The target is a helix-turn-helix domain protein from Weissella.

Target sequence: MYKRHLDLLAEDMKRFRRLHGYTLEDVGKITGLAKNSVYSIERNARTVLSVETIEVISKLFGMEPSVFYDKYVALYKVTDEEGTKKDQ

Starting minibinder: NITEKQIVFRVKEIIEYIEILIDLVKQLMASKDKEKRKELREKIAFIIEDIIESTEELYELIKATIAAQ

Computed backbone of the complex, before any changes:
Amino acid sequence: MYKRHLDLLAEDMKRFRRLHGYTLEDVGKITGLAKNSVYSIERNARTVLSVETIEVISKLFGMEPSVFYDKYVALYKVTDEEGTKKDQ
Amino acid sequence: NITEKQIVFRVKEIIEYIEILIDLVKQLMASKDKEKRKELREKIAFIIEDIIESTEELYELIKATIAAQ
């Protein structure tokens, strides 16, 4: 089974937006994303990010798309749903 | 000055969340699909939580501004 680190992206998006004093509309204007889509990302209400979304948000954060992908999007294998193994 | 900008930003944020809530409620009222309605109710609960949190933070900013007088 594979999972993503989208909870981290949600936290970082809200922090980034508030740090810069950006409304959801401001982020939408910068990225080309709809306001509701920006909100969905910061609430981790999505399970999949498009290539276009990855590109525009990585650019917003000032990081290379590959770095963004590795940090937030890359799948990692979860071999079991055991409560004893925690990858923090 | 900086505090005033923070208060204005928080008000704008709350207004945006309310706009999203209105849109979600309109979608819920228009939808008959059981799975879509469940999804919409969950999103509505989340946005309400954000509205409450942002309103509390605004109140604290206002109190801090008054105390600095």

All structures and outcomes here are computed rather than measured, with each mutation's effect inferred from a prediction of the interface.

What happens when the binder takes Phe46Glu and Ser54Glu, given that Phe46 touches target Tyr39 and Arg43 and Ser54 hydrogen-bonds to target Arg18? The pair is predicted to be beneficial, and this variant becomes the reference, the design that further mutations are made in and judged against. Glu46 rests against target Arg43, and Glu54 forms salt bridges with target Lys14 and Arg18, though binder Asp50 loses its bridge to Lys14. Extra negative charge plausibly suits this basic surface, but neither mutation can be credited alone.

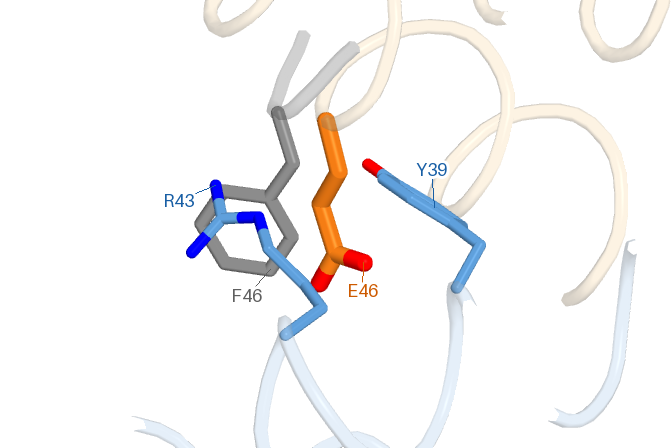
Phe46Glu beside target Tyr39 and Arg43, with the old side chain gray, the new one orange and target residues blue. Dashes in these pictures mark polar contacts in a single prediction; a bond that most other predictions lack is treated as absent in the text.

How does Ile20Phe fare with Glu46Ile, when Ile20 lies against target Asn36 and Tyr39, and Glu46 against target Arg43? The calculation strongly disfavors the variant, and the reference stands. No reliable binding arrangement emerges, so crowding by the ring and loss of a useful charge are only possible explanations.

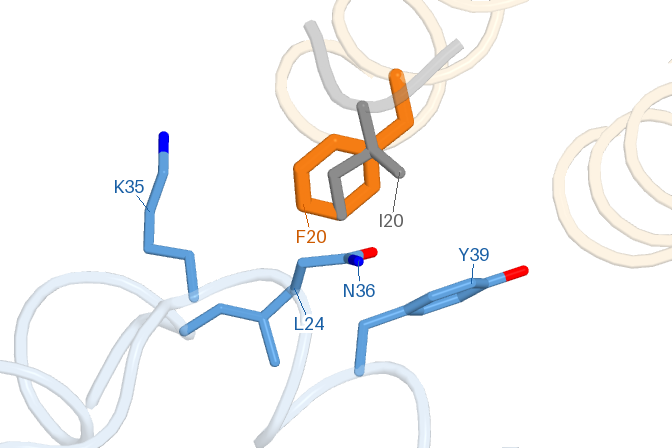
Ile20Phe among target Leu24, Lys35, Asn36 and Tyr39.

Binder Glu16 hydrogen-bonds to target Thr23 and the backbone of Leu24 and Glu25, while binder Ile20 and Ile47 touch target Tyr39. What follows from Glu16Ser, Ile20Ser and Ile47Val? Predicted binding diminishes sharply, and the set is dropped. The binder's placement becomes uncertain, perhaps because the shorter side chains cannot reach their partners.

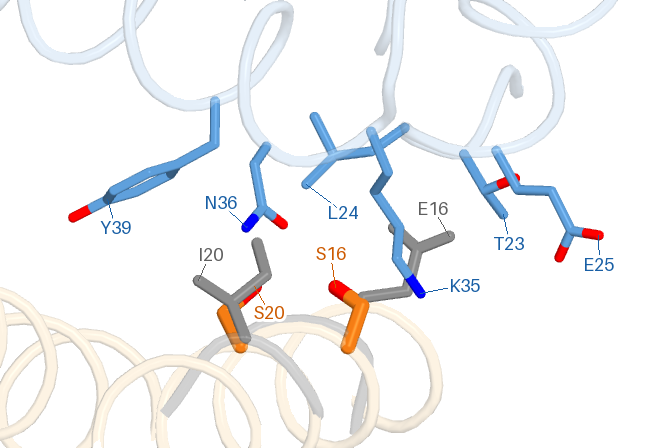
Glu16Ser and Ile20Ser, laid onto the reference pose, near target Thr23, Leu24, Glu25 and Tyr39.

What about Glu19Arg with Glu46Tyr, replacing a salt bridge to target Lys35 and a contact with target Arg43? The modelled interaction gets much weaker, so neither is kept. The structure is too uncertain to read, but both mutations remove acids near positive target residues, and Arg19 could repel the lysine.

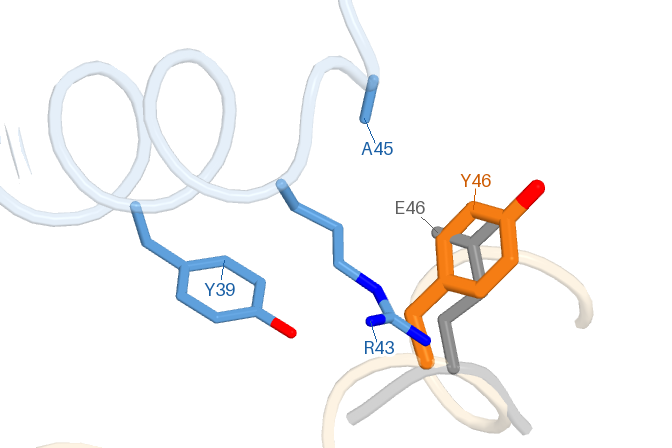
Glu46Tyr with target Tyr39, Arg43 and Ala45.

Phe9, on the binder's first helix, covers target Arg18 and the loop residues Gly21, Tyr22 and Thr23. What does Phe9Leu do? It is predicted to boost binding and joins the reference. Leu9 touches only Arg18 and Gly21 of that patch. A smaller hydrophobic group may fit more comfortably beside the loop, although the contacts alone do not explain the gain.

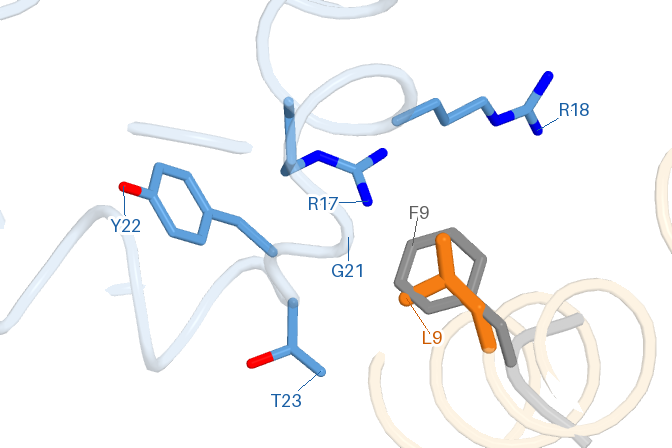
Phe9Leu beside target Arg18, Gly21, Tyr22 and Thr23.

Suppose Glu46Tyr and Glu54Trp replace the acid beside target Arg43 and the one bridging target Lys14 and Arg18: what then? The pair is predicted to be highly deleterious and is discarded. No dependable complex is found; bulk, lost charge or both could be responsible.

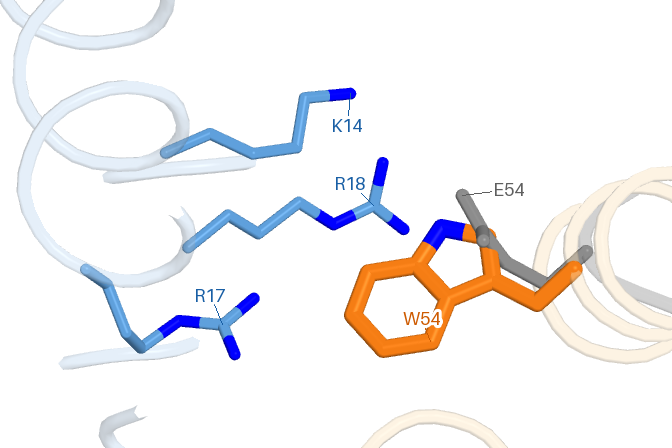
Glu54Trp near target Lys14, Arg17 and Arg18.

Binder Glu19 pairs with target Lys35, Ile20 touches target Asn36 and Tyr39, and Glu54 pairs with target Lys14 and Arg18. Where do Glu19Asp, Ile20Glu and Glu54Asp lead? They are heavily disfavored by the calculation, leaving the reference unchanged. The new contacts cannot be trusted, but burying a carboxylate in place of isoleucine may be costly, and the aspartates have less reach.

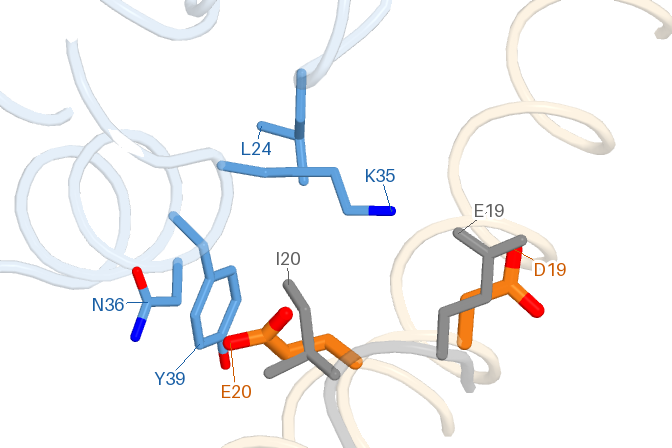
Ile20Glu and Glu19Asp near target Lys35, Asn36 and Tyr39.

Binder Arg10 lies against target Arg18, one positive charge beside another. What is the effect of Arg10Phe? Modelled binding falls steeply, and arginine stays. Phe10 only grazes Arg18, which suggests that the arginine's contact is worth more than any relief from repulsion.

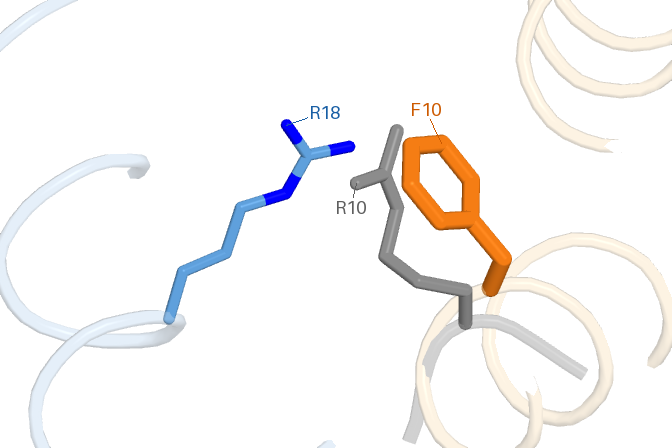
Arg10Phe next to target Arg18.

How about Arg10Gln with Glu46Asp, at the positions touching target Arg18 and Arg43 respectively? This variant is predicted to be strongly deleterious and is set aside. Asp46 gains a salt bridge and a backbone hydrogen bond to Arg43, but Gln10 has no lasting partner, and binder Lys12 leaves target Thr23. Losses on the first helix may outweigh gains on the second.

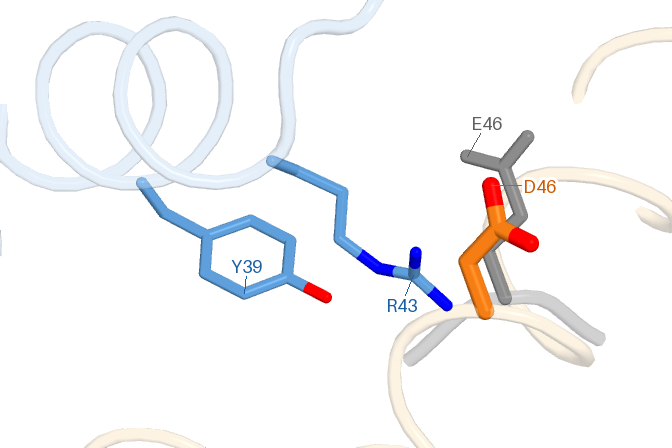
Glu46Asp beside target Tyr39 and Arg43.

Ala45, on the binder's second helix, has no consistent contact with the target. What comes of Ala45Arg? It is predicted to be about neutral and is not adopted. The arginine finds no partner either, presumably because it lies outside the interface.

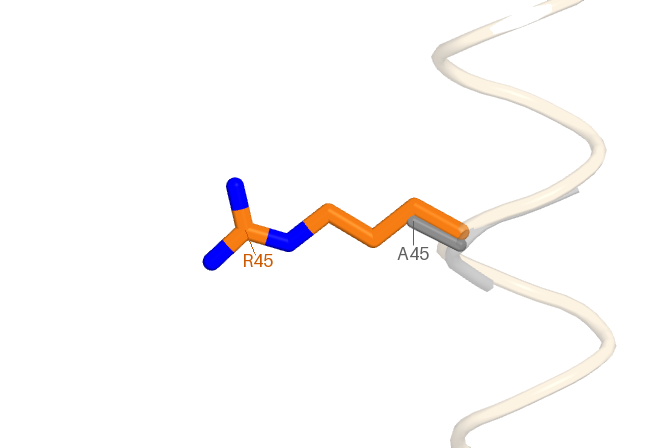
Ala45Arg, with no target residue close enough to draw.

Binder Glu13 forms salt bridges with target Arg17 and Arg18, and Glu16 hydrogen-bonds along target Thr23 to Glu25. What do Glu13Asp and Glu16Ile bring? The modelled interaction weakens greatly, so both glutamates remain. Asp13 keeps the bridges and adds a hydrogen bond to the backbone of target Leu24. Ile16 touches target Leu24, Glu25 and Lys35, but its side chain cannot hydrogen-bond. That loss is a likely cause, though the variant does not isolate it.

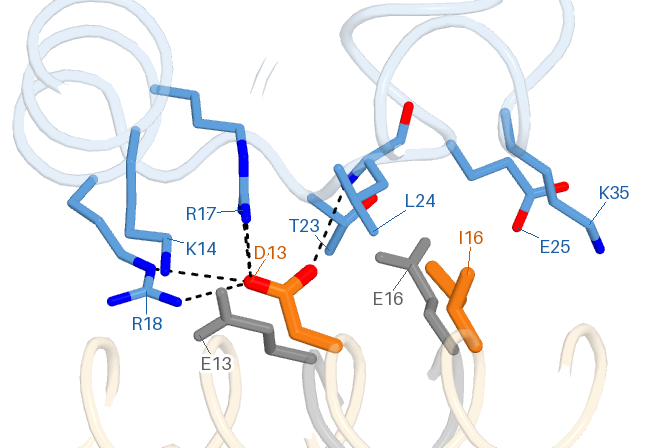
Glu16Ile and Glu13Asp with target Arg17, Arg18, Thr23, Leu24, Glu25 and Lys35.

What should we expect from Ile66Leu, near the end of the binder's second helix, where isoleucine does not engage the target? Predicted binding is essentially unchanged, as is the reference. Leu66 also stays clear, as seems natural for a conservative swap away from the site.

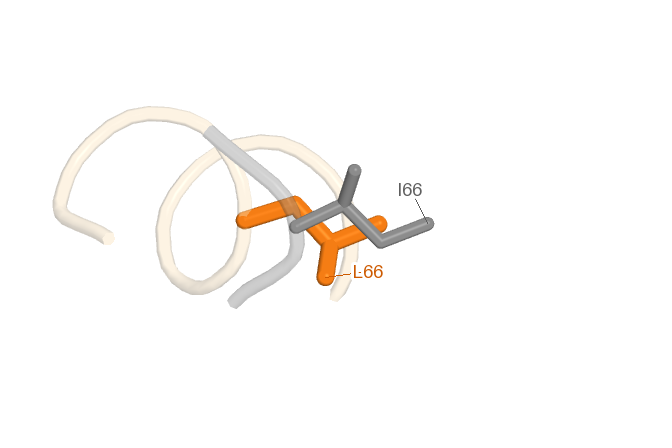
Ile66Leu, with no target residue in drawing range.

And what if Glu16Leu comes with Asp23Asn, altering the hydrogen-bond partners of the target's Thr23 to Glu25 stretch and of its Asn36? The calculation disfavors the pair by a wide margin, and it is left behind. The binder has no convincing placement. Leucine's inability to make the glutamate's hydrogen bonds could explain this, though Asn23 may contribute.

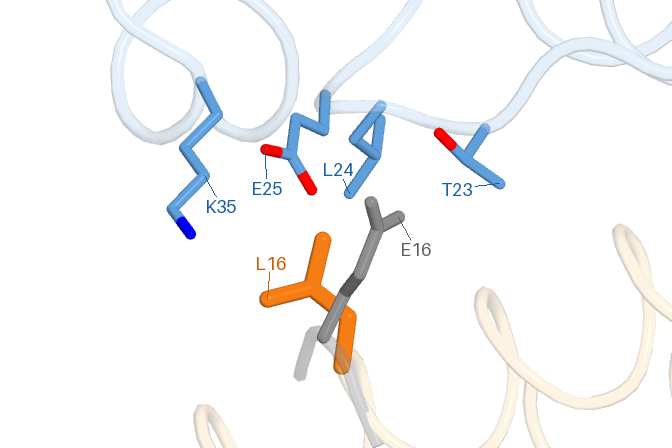
Glu16Leu near target Thr23, Leu24, Glu25 and Lys35.

How does the binder respond to Arg10Ala, which trims the side chain lying against target Arg18? The mutation is predicted to diminish binding greatly and is rejected. Ala10 is out of regular contact, and binder Ile20 leaves target Asn36, although binder Glu57 gains a bridge to Arg18. With small and large replacements faring alike, arginine itself seems to matter, for reasons the contacts leave unclear.

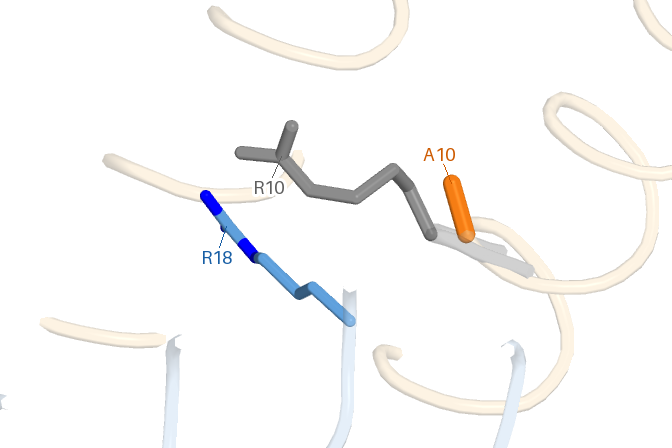
Arg10Ala beside target Arg18.

Binder Asp50 hydrogen-bonds to target Tyr39 and forms a salt bridge with target Arg43. What does Asp50Asn change? The predicted effect is roughly neutral, and the reference keeps aspartate. Asn50 retains the hydrogen bond. Arg43 loses its bridges to binder positions 49 and 50 but picks up binder Glu53 and Tyr17, which may compensate.

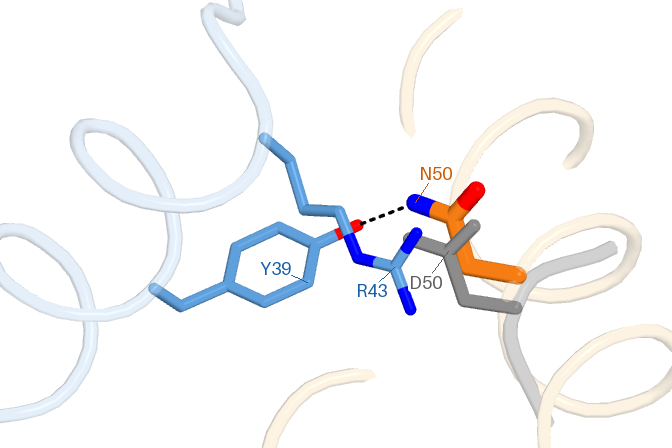
Asp50Asn with target Tyr39 and Arg43.

What results from Glu16Leu, Glu54Gln and Glu57Gln, when Glu16 holds target Thr23 to Glu25, Glu54 bridges target Lys14 and Arg18, and Glu57 has no regular partner? The computed interaction is far weaker, and none is carried forward. The binding geometry is unresolved; stripping several acids from a binder facing a basic site is a plausible cause.

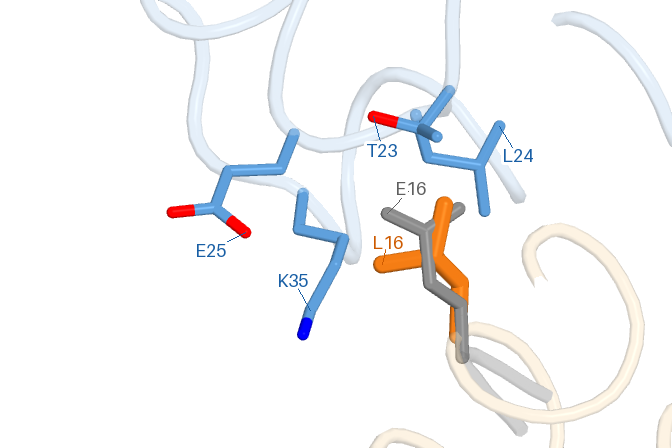
Glu16Leu, laid onto the reference pose, with target Thr23, Leu24, Glu25 and Lys35.

Binder Lys12 touches target Thr23, while Glu19 and Glu49 pair with target Lys35 and Arg43 respectively. How do Lys12Tyr, Glu19Arg and Glu49Asp fare? Together they are predicted to be severely deleterious, so the reference holds. The model settles on no clear arrangement. Repulsion between Arg19 and the target lysine is again a suspect, but untested alone.

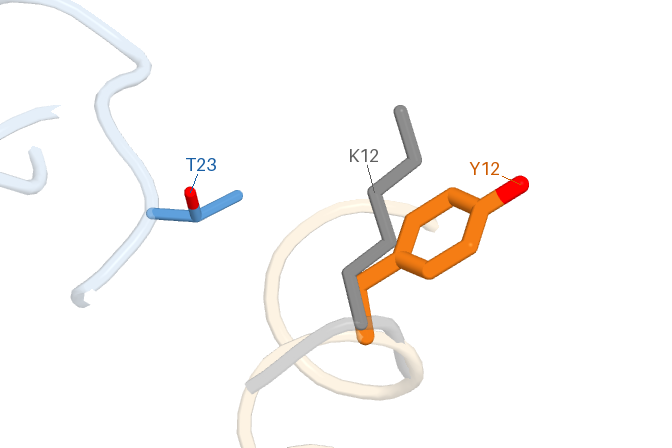
Lys12Tyr beside target Thr23.

Binder Ile15 and Glu53 make no persistent target contact, whereas Glu54 bridges target Lys14 and Arg18. What happens with Ile15Lys, Glu53Thr and Glu54Thr? The calculation favors this variant, which becomes the reference. Lys15 and Thr53 remain unengaged, Thr54 merely brushes Arg18, and binder Glu57 now forms a salt bridge with that arginine. This handover may cover the loss of Glu54, but it does not clearly explain the gain or single out a mutation.

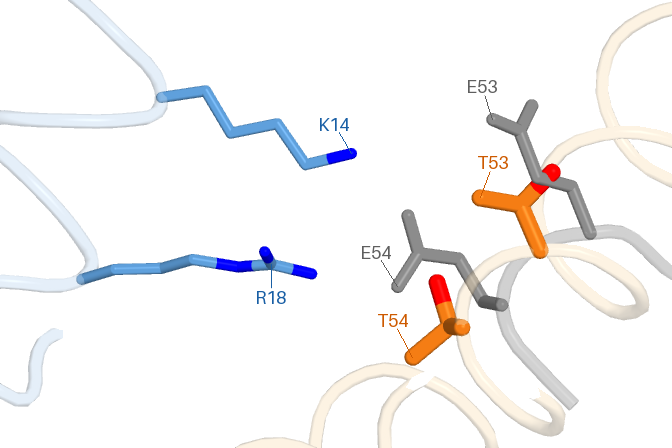
Glu54Thr and Glu53Thr near target Lys14 and Arg18.

What of Glu16Asp, Tyr17His and Asp23Glu, where Glu16 bonds to target Thr23 through Glu25, Tyr17 rests on target Leu24 and Tyr39, and Asp23 skims target Asn36? Predicted binding drops a long way, and the mutations are not kept. Asp16 retains the bonds to the target backbone and bridges to target Lys35, but loses Thr23. His17 loses Leu24, Glu23 has no stable partner, and binder Glu19 now sits near the like-charged target Glu25. Poorer packing and added repulsion may share the blame.

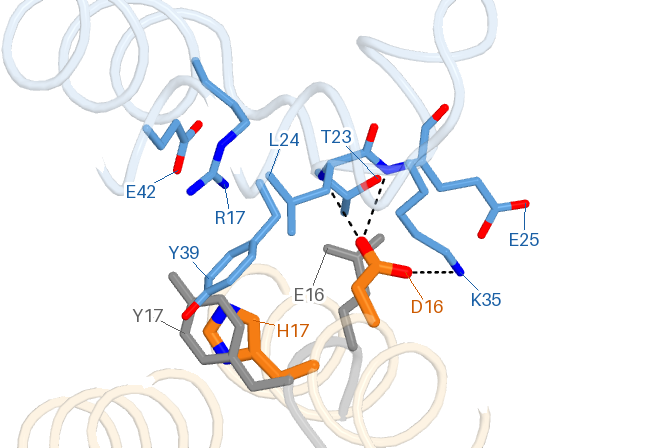
Glu16Asp and Tyr17His among target Thr23, Leu24, Glu25, Lys35 and Tyr39.

The best design overall carries Phe9Leu, Ile15Lys, Phe46Glu, Glu53Thr and Ser54Thr relative to the start. It is predicted to bind far better than the starting design, with a confidently modelled interface.

Final sequence: NITEKQIVLRVKEIKEYIEILIDLVKQLMASKDKEKRKELREKIAEIIEDIITTTEELYELIKATIAAQ

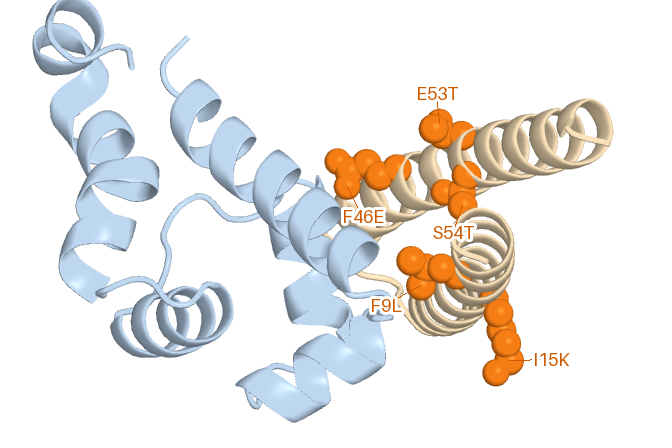
The whole final complex, with the target pale blue, the binder pale orange and side chains that differ from the start as orange spheres.

What, then, does this target want from a binder? The predictions favor acids facing its basic residues: binder Glu13 at target Arg17 and Arg18, Glu19 at target Lys35, Glu57 at target Arg18, and Glu46, Glu49 and Asp50 around target Arg43. Between them, binder Tyr17, Ile20 and Ile47 give target Tyr39 a hydrophobic seat, while binder Glu16 accepts hydrogen bonds along target Thr23 to Glu25. Single mutations support leucine over phenylalanine at binder position 9 and arginine at 10, despite its like-charged neighbour. Some charge appears dispensable, since asparagine serves at 50 and the best design has threonine at 53 and 54.

The predictions argue most directly against replacing binder Arg10. They also disfavor every variant that alters binder Glu16, Glu19 or Ile20, or replaces Glu46, although those mutations always come with others and their separate costs remain uncertain.